# Fitting a nanobody to the helix of a Kurthia protein

The starting design is a nanobody that sits along a helix of its target, a DUF2922 domain-containing protein from Kurthia. Every complex described here is modeled, so every binding outcome is a prediction rather than a measurement.

Target sequence: MSKVLKMTFNLLPKGTFVVAVDGVKADVTETEVRTVMESIKASGVFKPKAGEIDSIASAEIVEQTTTPVIA

Starting nanobody: EVKLVESGGGLVQPGGSLRLSCAASGRISSGTLIGWYRQTPGKQRDLVAGISPSGITIYGDSVKGRFTISRDNTKNTVYLQMNSLKPEDTAVYYCAAMEIDDSTKRPYDYWGQGTQVTVSS

The predicted pose of the binder on its target:
């Protein structure tokens, strides 16, 4: 099973920007994720076309499972 | 408190490879992000790549696909494998650690001394 960390930022003047990281572990902590997101914001490493990163909106771990019906 | 020691910089031809090492000593909290930044004269330091203790990785667009950040938790060492180097990768590369203070939510960072990487024919 693959886990994706979706880090969502608010943009100025409006909108959101998502940075997704594949292959994260289930035991990631809030502090760890906040530190990554603060680093992304402070560094300006991503330059969204729709605007500038303003603040942290949310972070989620997304996991998909596939159950075969025909093997 | 964290101390960071960089190594592995040098002169390389375009298309070449280098591996940078950042040895971290002292206490590293479970939330500490360790990353590589680079700076050319007259410009701000730019984040190249970062890795969290659990292996969350981030990369700048200009290095994605060419650079790989990794971590050896047994040695508290972070590596930056730089492949397909270009002249524009020439910079001083700094290892840095960032932590978030739990009570104030303010970031704190620690920086190494920097190591020069020069990509030139």
């Amino acid at each position: 099973m693959s886990k994706v960390l979706k880090m969502t930022f608010n943009l100025l003047p409006k909108g959101t920007f998502v940075v997704a990281v594949d292959g994260v572990k289930a035991d990631v902590t809030e502090t760890e994720v906040r530190t990554v997101m603060e680093s992304i914001k402070a560094s300006g490493v991503f330059k969204p076309k729709a605007g500038e990163i303003d603040s942290i909106a949310s972070a989620e771990i997304v996991e998909q499972t596939t159950t075969p019906v025909i093997a | 408190e964290v101390k960071l020691v960089e190594s592995g910089g040098g002169l390389v031809q375009p298309g070449g490879s280098l591996r940078l090492s950042c040895a971290a000593s002292g206490r590293i909290s479970s939330g500490t992000l360790i990353g590589w930044y680079r700076q050319t004269p007259g410009k701000q330091r730019d984040l190249v790549a970062g890795i969290s203790p659990s292996g969350i990785t981030i990369y700048g667009d200009s290095v994605k696909g060419r650079f790989t950040i990794s971590r050896d938790n047994t040695k508290n060492t972070v590596y930056l494998q730089m492949n397909s180097l270009k002249p524009e990768d020439t910079a001083v590369y700094y290892c840095a650690a960032m932590e978030i203070d739990d009570s104030t939510k303010r970031p704190y960072d620690y920086w190494g001394q920097g190591t020069q990487v020069t990509v030139s024919s």

Residues are numbered sequentially along each chain, not by an antibody scheme. Mutations always belong to the binder.

All three binding loops meet the helix. In CDR1, G31 and L33 touch target T35 and V36. In CDR2, S52 and S54 hydrogen-bond to target E32, while I56 and I58 cover a hydrophobic patch spanning the helix and nearby strands. CDR3 lays M98 and I100 across target T35 and E38. From the framework, Y37 bonds to target S39, and L47 rests on target S43 and V45.

Each candidate is built from, and compared with, the best design so far, called the template.

## The loops facing the helix

Problem: What does G31S+I58S do? G31 makes a backbone hydrogen bond with target T35, and I58 rests against target I40.

Solution: The candidate is a far poorer predicted binder, with no reliable pose. Serine at 58 probably gives up useful hydrophobic contact, though that mutation is not tested alone.

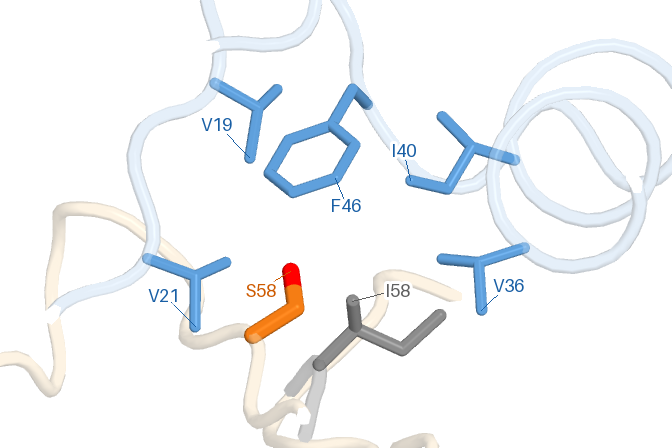
I58S near target V36, I40 and F46, with the old side chain gray, the new one orange and target residues blue. Throughout, dashed lines are the polar contacts of just the one model drawn; the text counts only contacts that most of the models share.

Problem: How does L33F+S52K+P53N+M98Y fare? L33 touches target V36, S52 and P53 meet target E32, and M98 spans target T35, E38 and S39.

Solution: The set is expected to hurt badly, and the binder's placement becomes uncertain. Lysine complements glutamate in charge, but may be too long to replace serine's close hydrogen bond.

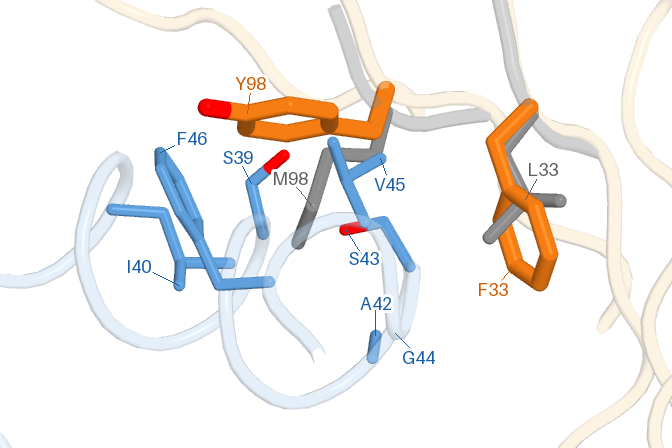
M98Y and L33F near target S39, S43 and F46, with the template laid onto the candidate's pose.

Problem: What about L33M+S54Y+I56R? L33 contacts target V36, S54 bonds to target E32, and I56 nestles among target L5, V21, V28, E32 and V36.

Solution: A much weaker binder is expected, and no dependable complex emerges. Putting a charge in a hydrophobic patch is one likely cost, and swapping a compact serine for a ring is another.

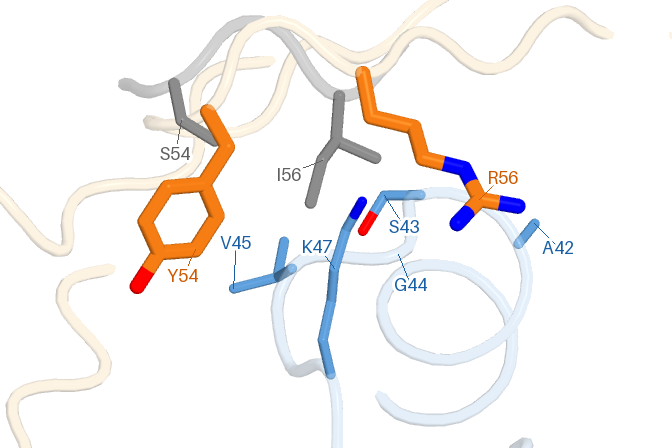
I56R and S54Y near target S43, V45 and K47, with the template laid onto the candidate's pose.

Problem: What follows from G31N+S52N+S54R+I100L? G31 bonds to target T35, both serines bond to target E32, and I100 touches target T35 and E38.

Solution: Predicted binding falls sharply, leaving no trustworthy pose. Replacing both serines plausibly dismantles the hydrogen bonds around target E32.

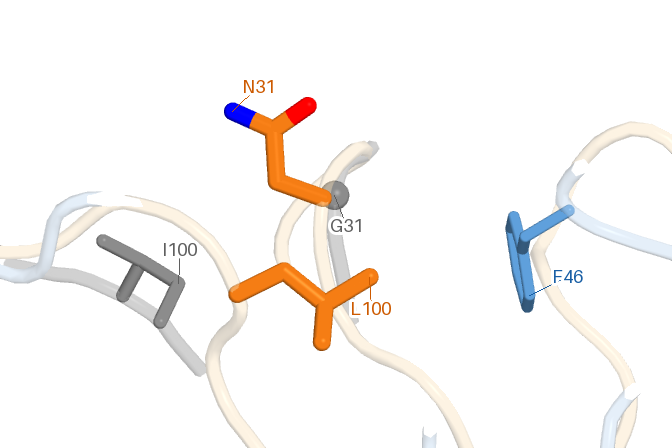
I100L and G31N with target F46, the template overlaid on the candidate's pose.

## Around target E32, V36 and S39

Problem: Does L33F+T57I+M98E change the picture? L33 sits on target V36, T57 grazes target V21, and M98 covers target T35, E38 and S39.

Solution: Predicted binding is about the same, so the template stays. F33 reaches target V36 and S39, I58 gains target F46, and I57 remains peripheral. E98 keeps only a hydrogen bond to target S39, so packing lost there may offset packing gained elsewhere.

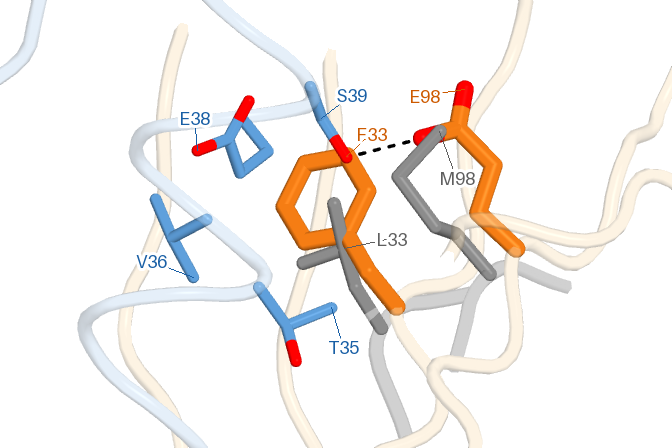
M98E and L33F beside target T35, V36, E38 and S39.

Problem: What happens with S54W+E99G+D102Y? S54 bonds to target E32, E99 brushes target T35, and D102 has no consistent contact.

Solution: This is a much poorer predicted binder that finds no settled position. Tryptophan removes the serine hydroxyl and adds considerable bulk, which probably disrupts the fit at target E32.

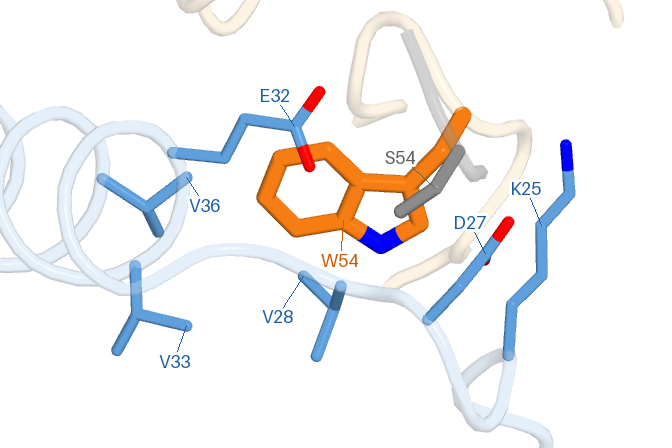
S54W near target K25, V28, E32 and V36.

Problem: Where does G55D+I56W lead? G55 lies at the edge of target E32, and I56 fills the patch around target L5, V21 and V36.

Solution: The pair is expected to hurt greatly, and the pose is unreliable. Aspartate may repel target E32 or strain the loop, while tryptophan may be too large for the patch.

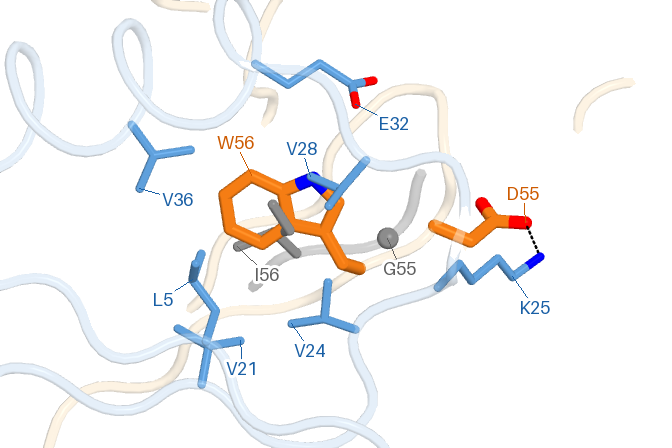
I56W and G55D among target L5, V21, E32 and V36.

Problem: How does G31S+M98L+E99Q+D109K compare? G31 bonds to target T35, M98 lies over target T35, E38 and S39, E99 skims target T35, and D109 has no steady partner.

Solution: Expected binding is essentially unchanged, and the mutations are not kept. S31 touches target T31 and E32 in place of the backbone bond, while Q99 and K109 make no lasting contact. L98 preserves methionine's contacts, suggesting that leucine can do a similar job.

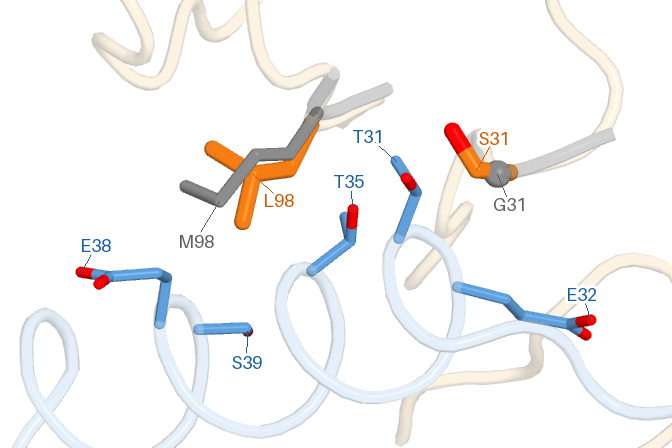
M98L and G31S beside target T31, E32, T35, E38 and S39.

Problem: What comes of G31S+L33F? G31 has its backbone bond to target T35, and L33 touches only target V36.

Solution: The candidate is a far better predicted binder and becomes the template. S31 keeps the bond and adds target T31 and E32, while F33 spreads across target T35, V36 and S39. I58 gains target F46, and I56 loses target V28 and E32. Broader coverage of the helix is the likely benefit. Each mutation also appears in an earlier neutral candidate, so they may work together, or their companions there may mask a gain.

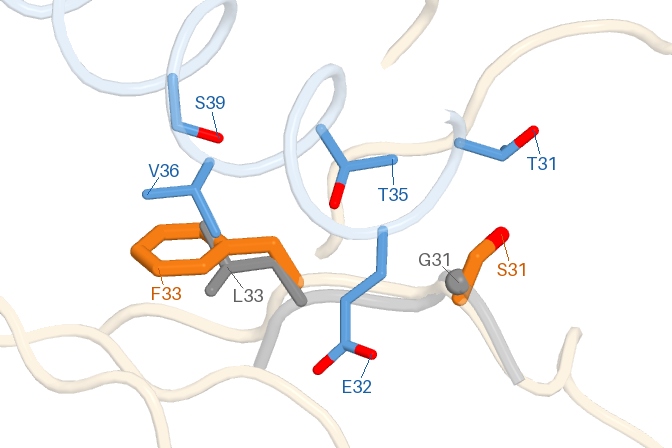
G31S and L33F beside target T31, E32, T35, V36 and S39.

## The hydrophobic patch and the helix's polar face

Problem: What does I56W+I58L bring? In this template, I56 contacts target L5, V21 and V36, and I58 contacts target V36, I40 and F46.

Solution: Far weaker binding is predicted, without a credible pose. Both replacements are hydrophobic, which suggests that the patch also demands a particular size and shape.

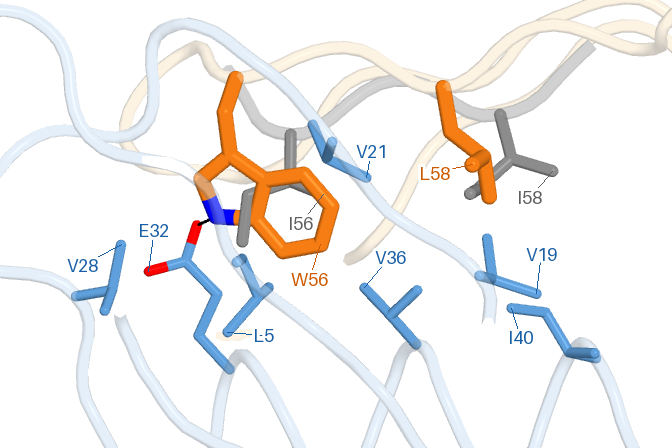
I56W and I58L among target L5, V21, V36 and I40.

Problem: How does P53R+T57I+E99Q+P107K fare? P53 and P107 rest on target E32 and E38 respectively, while T57 and E99 only graze target V21 and T35.

Solution: The set is expected to help, and all four mutations join the template. K107 forms a salt bridge with target E38, and R53 makes a backbone hydrogen bond with target E32. D102 now bonds to target T31, and I56 regains target E32, while I57 and Q99 stay marginal. Added positive charge plausibly suits this acidic face, though no single mutation can take the credit.

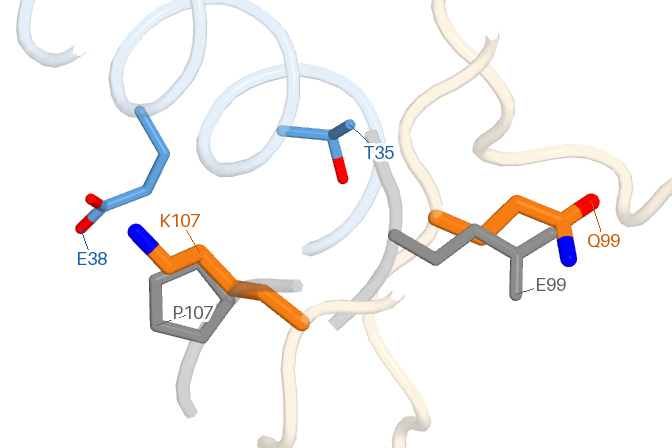
P107K and E99Q beside target T35 and E38.

Problem: What is the effect of F33H+D102S? F33 now lies on target V36 and S39, and D102 hydrogen-bonds to target T31.

Solution: The result is a poorer predicted binder. H33 still touches target V36 and bonds to target S39, while S102 touches target T31 without bonding. Histidine's new bond may not repay the loss of phenylalanine's packing and aspartate's bond.

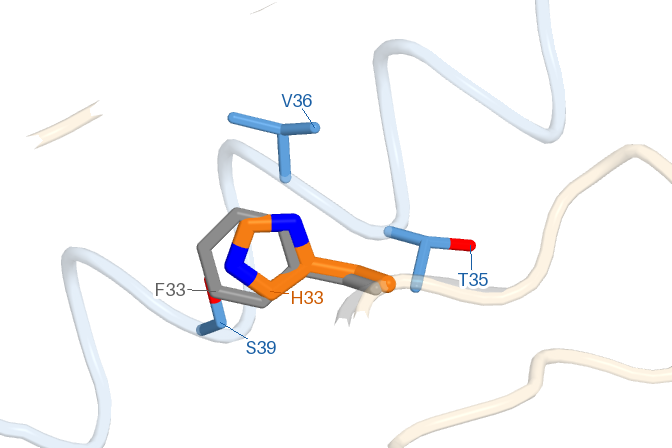
F33H beside target T35, V36 and S39.

Problem: What about S52Y+I57L+D102S? S52 bonds to target E32, I57 brushes target V21, and D102 bonds to target T31.

Solution: This candidate is expected to be a much weaker binder, and its placement is unresolved. Tyrosine retains a hydroxyl but probably holds it too far out to stand in for serine.

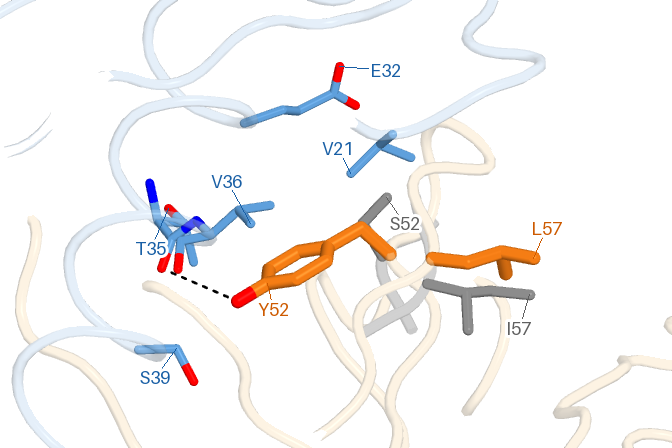
S52Y and I57L near target V21, E32 and V36.

Problem: Where does S31A+F33L+M98L lead? S31 touches target T31 and E32, F33 covers target V36 and S39, and M98 spans target T35, E38 and S39.

Solution: These mutations are expected to hurt severely. A31 keeps its neighbors, but L33 loses target S39, and L98 loses target E38, which I100 picks up while leaving target T31. Since M98L appears in an earlier neutral candidate, the missing ring is a plausible cause, though it is not isolated.

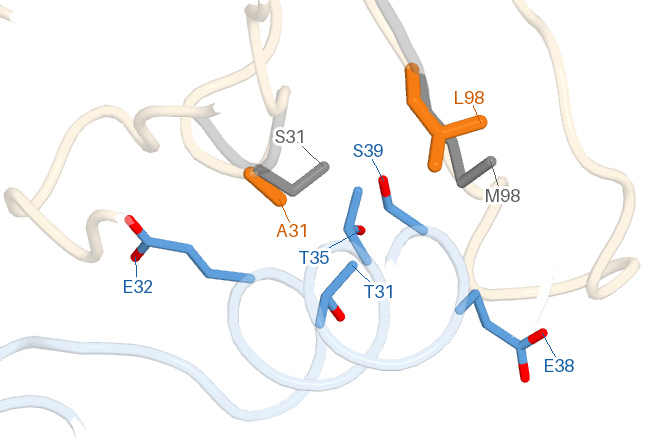
S31A and M98L beside target T31, E32, T35, E38 and S39.

Problem: What does S52R+I57Y+I58V+I100A do? S52 bonds to target E32, and I57 skims target V21. I58 meets target V36, I40 and F46, and I100 meets target T31, R34 and T35.

Solution: Predicted binding drops steeply, with no convincing pose. Arginine may crowd the serine's site, while valine and alanine offer less surface for packing.

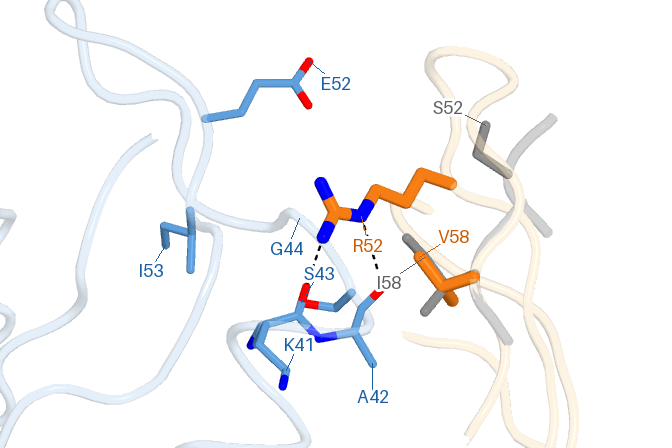
S52R and I58V near target K41, S43 and E52, with the template laid onto the candidate's pose.

## CDR1 and the start of the helix

Problem: How does S29L+T32S+D109K compare? None of these binder residues consistently touches the target.

Solution: A stronger binder is expected, and it becomes the template. The new residues make no steady contact either. Y37 gains target S43, while S31 and I56 lose target E32. These contacts do not explain the improvement.

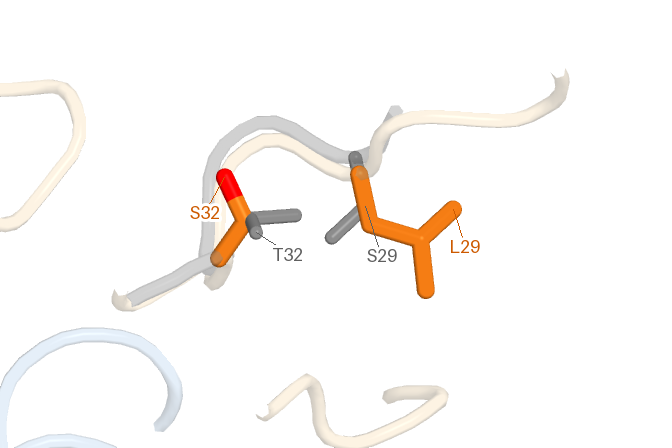
S29L and T32S, with no target residue close enough to be drawn.

Problem: What happens with S31I+F33R+I56T? S31 touches target T31, F33 rests on target V36 and S39, and I56 sits against target L5, V21 and V36.

Solution: The candidate is a far poorer predicted binder whose pose cannot be trusted. Charged and polar side chains at 33 and 56 probably suit their hydrophobic partners badly.

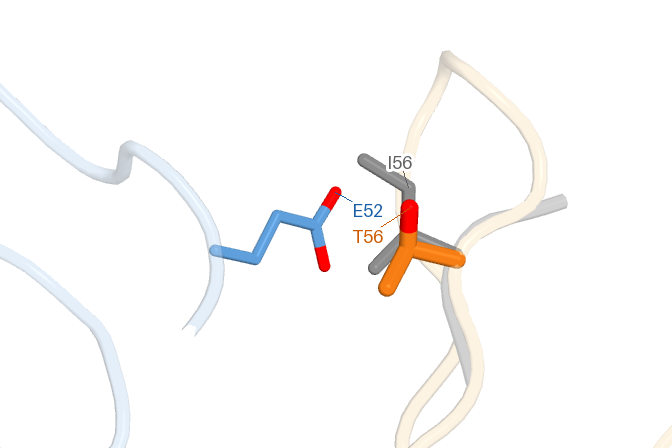
I56T with target E52, the template overlaid on the candidate's pose.

Problem: What follows from S31D+R53L? S31 contacts target T31, and R53 has a backbone hydrogen bond with target E32.

Solution: The pair is expected to hurt. D31 touches target T31 and E32 and makes a backbone bond with target T35, but L53 hardly reaches target E32, and Y37 loses target S43. Adding a negative charge and removing a positive one beside a glutamate may outweigh the new contacts.

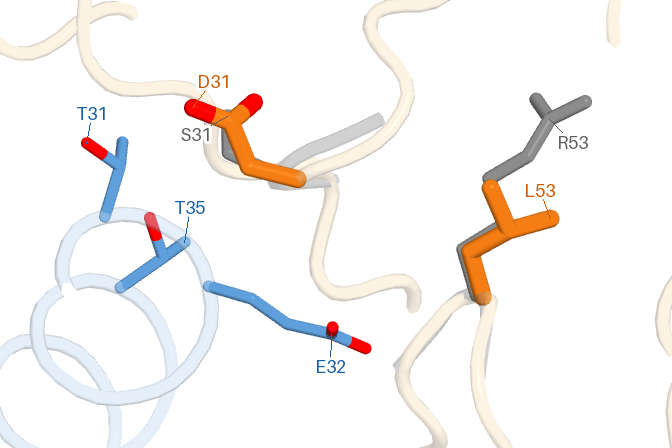
S31D and R53L beside target T31, E32 and T35.

Problem: What does S30M+S52Y bring? S30 only grazes target E32, whereas S52 presses against it and hydrogen-bonds to it.

Solution: Much weaker binding is expected, and no clear pose emerges. As with every larger residue tried at 52, crowding near target E32 is a reasonable suspicion.

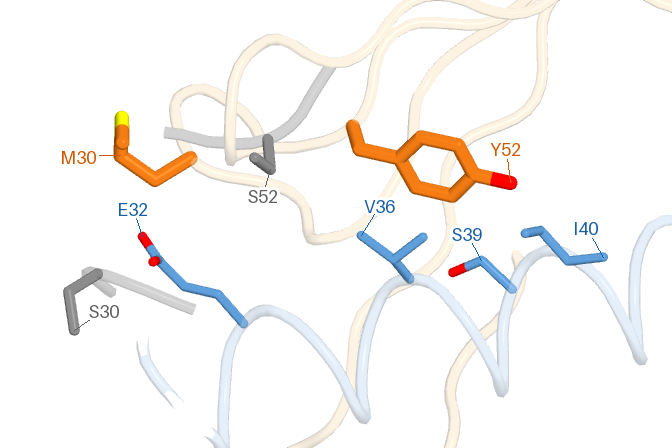
S52Y and S30M near target E32, V36, S39 and I40.

## What the whole interface asks of a binder

The best design carries S29L+G31S+T32S+L33F+P53R+T57I+E99Q+P107K+D109K. It is a far better predicted binder than the start, and its interface is modeled with confidence.

Final nanobody: EVKLVESGGGLVQPGGSLRLSCAASGRILSSSFIGWYRQTPGKQRDLVAGISRSGIIIYGDSVKGRFTISRDNTKNTVYLQMNSLKPEDTAVYYCAAMQIDDSTKRKYKYWGQGTQVTVSS

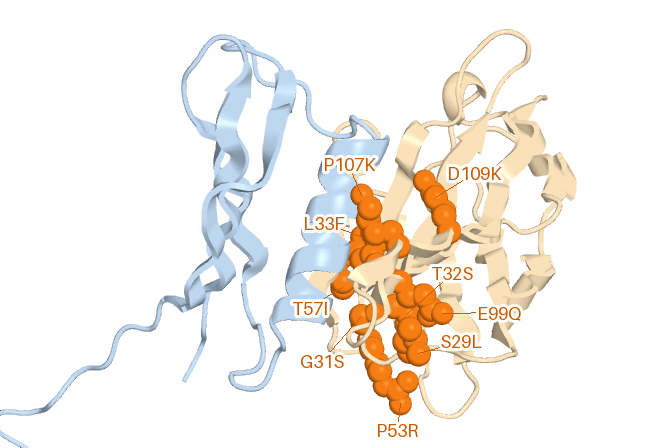
The final complex, with the target pale blue, the binder pale orange and side chains that differ from the start shown as orange spheres.

Because every candidate combines mutations, preferences at single positions are inferences. In CDR2, the predictions favor small serines at 52 and 54 to hydrogen-bond with target E32. They also favor isoleucines at 56 and 58 to cover target L5, V21, V36, I40 and F46. Every candidate that alters any of these four positions is a far poorer predicted binder.

Along the helix, the favored binder pairs serine at 31 with phenylalanine at 33, whose ring covers target V36 and S39. It keeps hydrophobic M98 and I100 around target T35, D102 bonded to target T31, and framework Y37 and L47 near target S43. Positive residues at 53 and 107 appear to suit target E32 and E38.

The predictions argue against bulk at 52 or 54, polar or oversized residues in the hydrophobic patch, replacing phenylalanine at 33, and making the binder more negative beside target E32.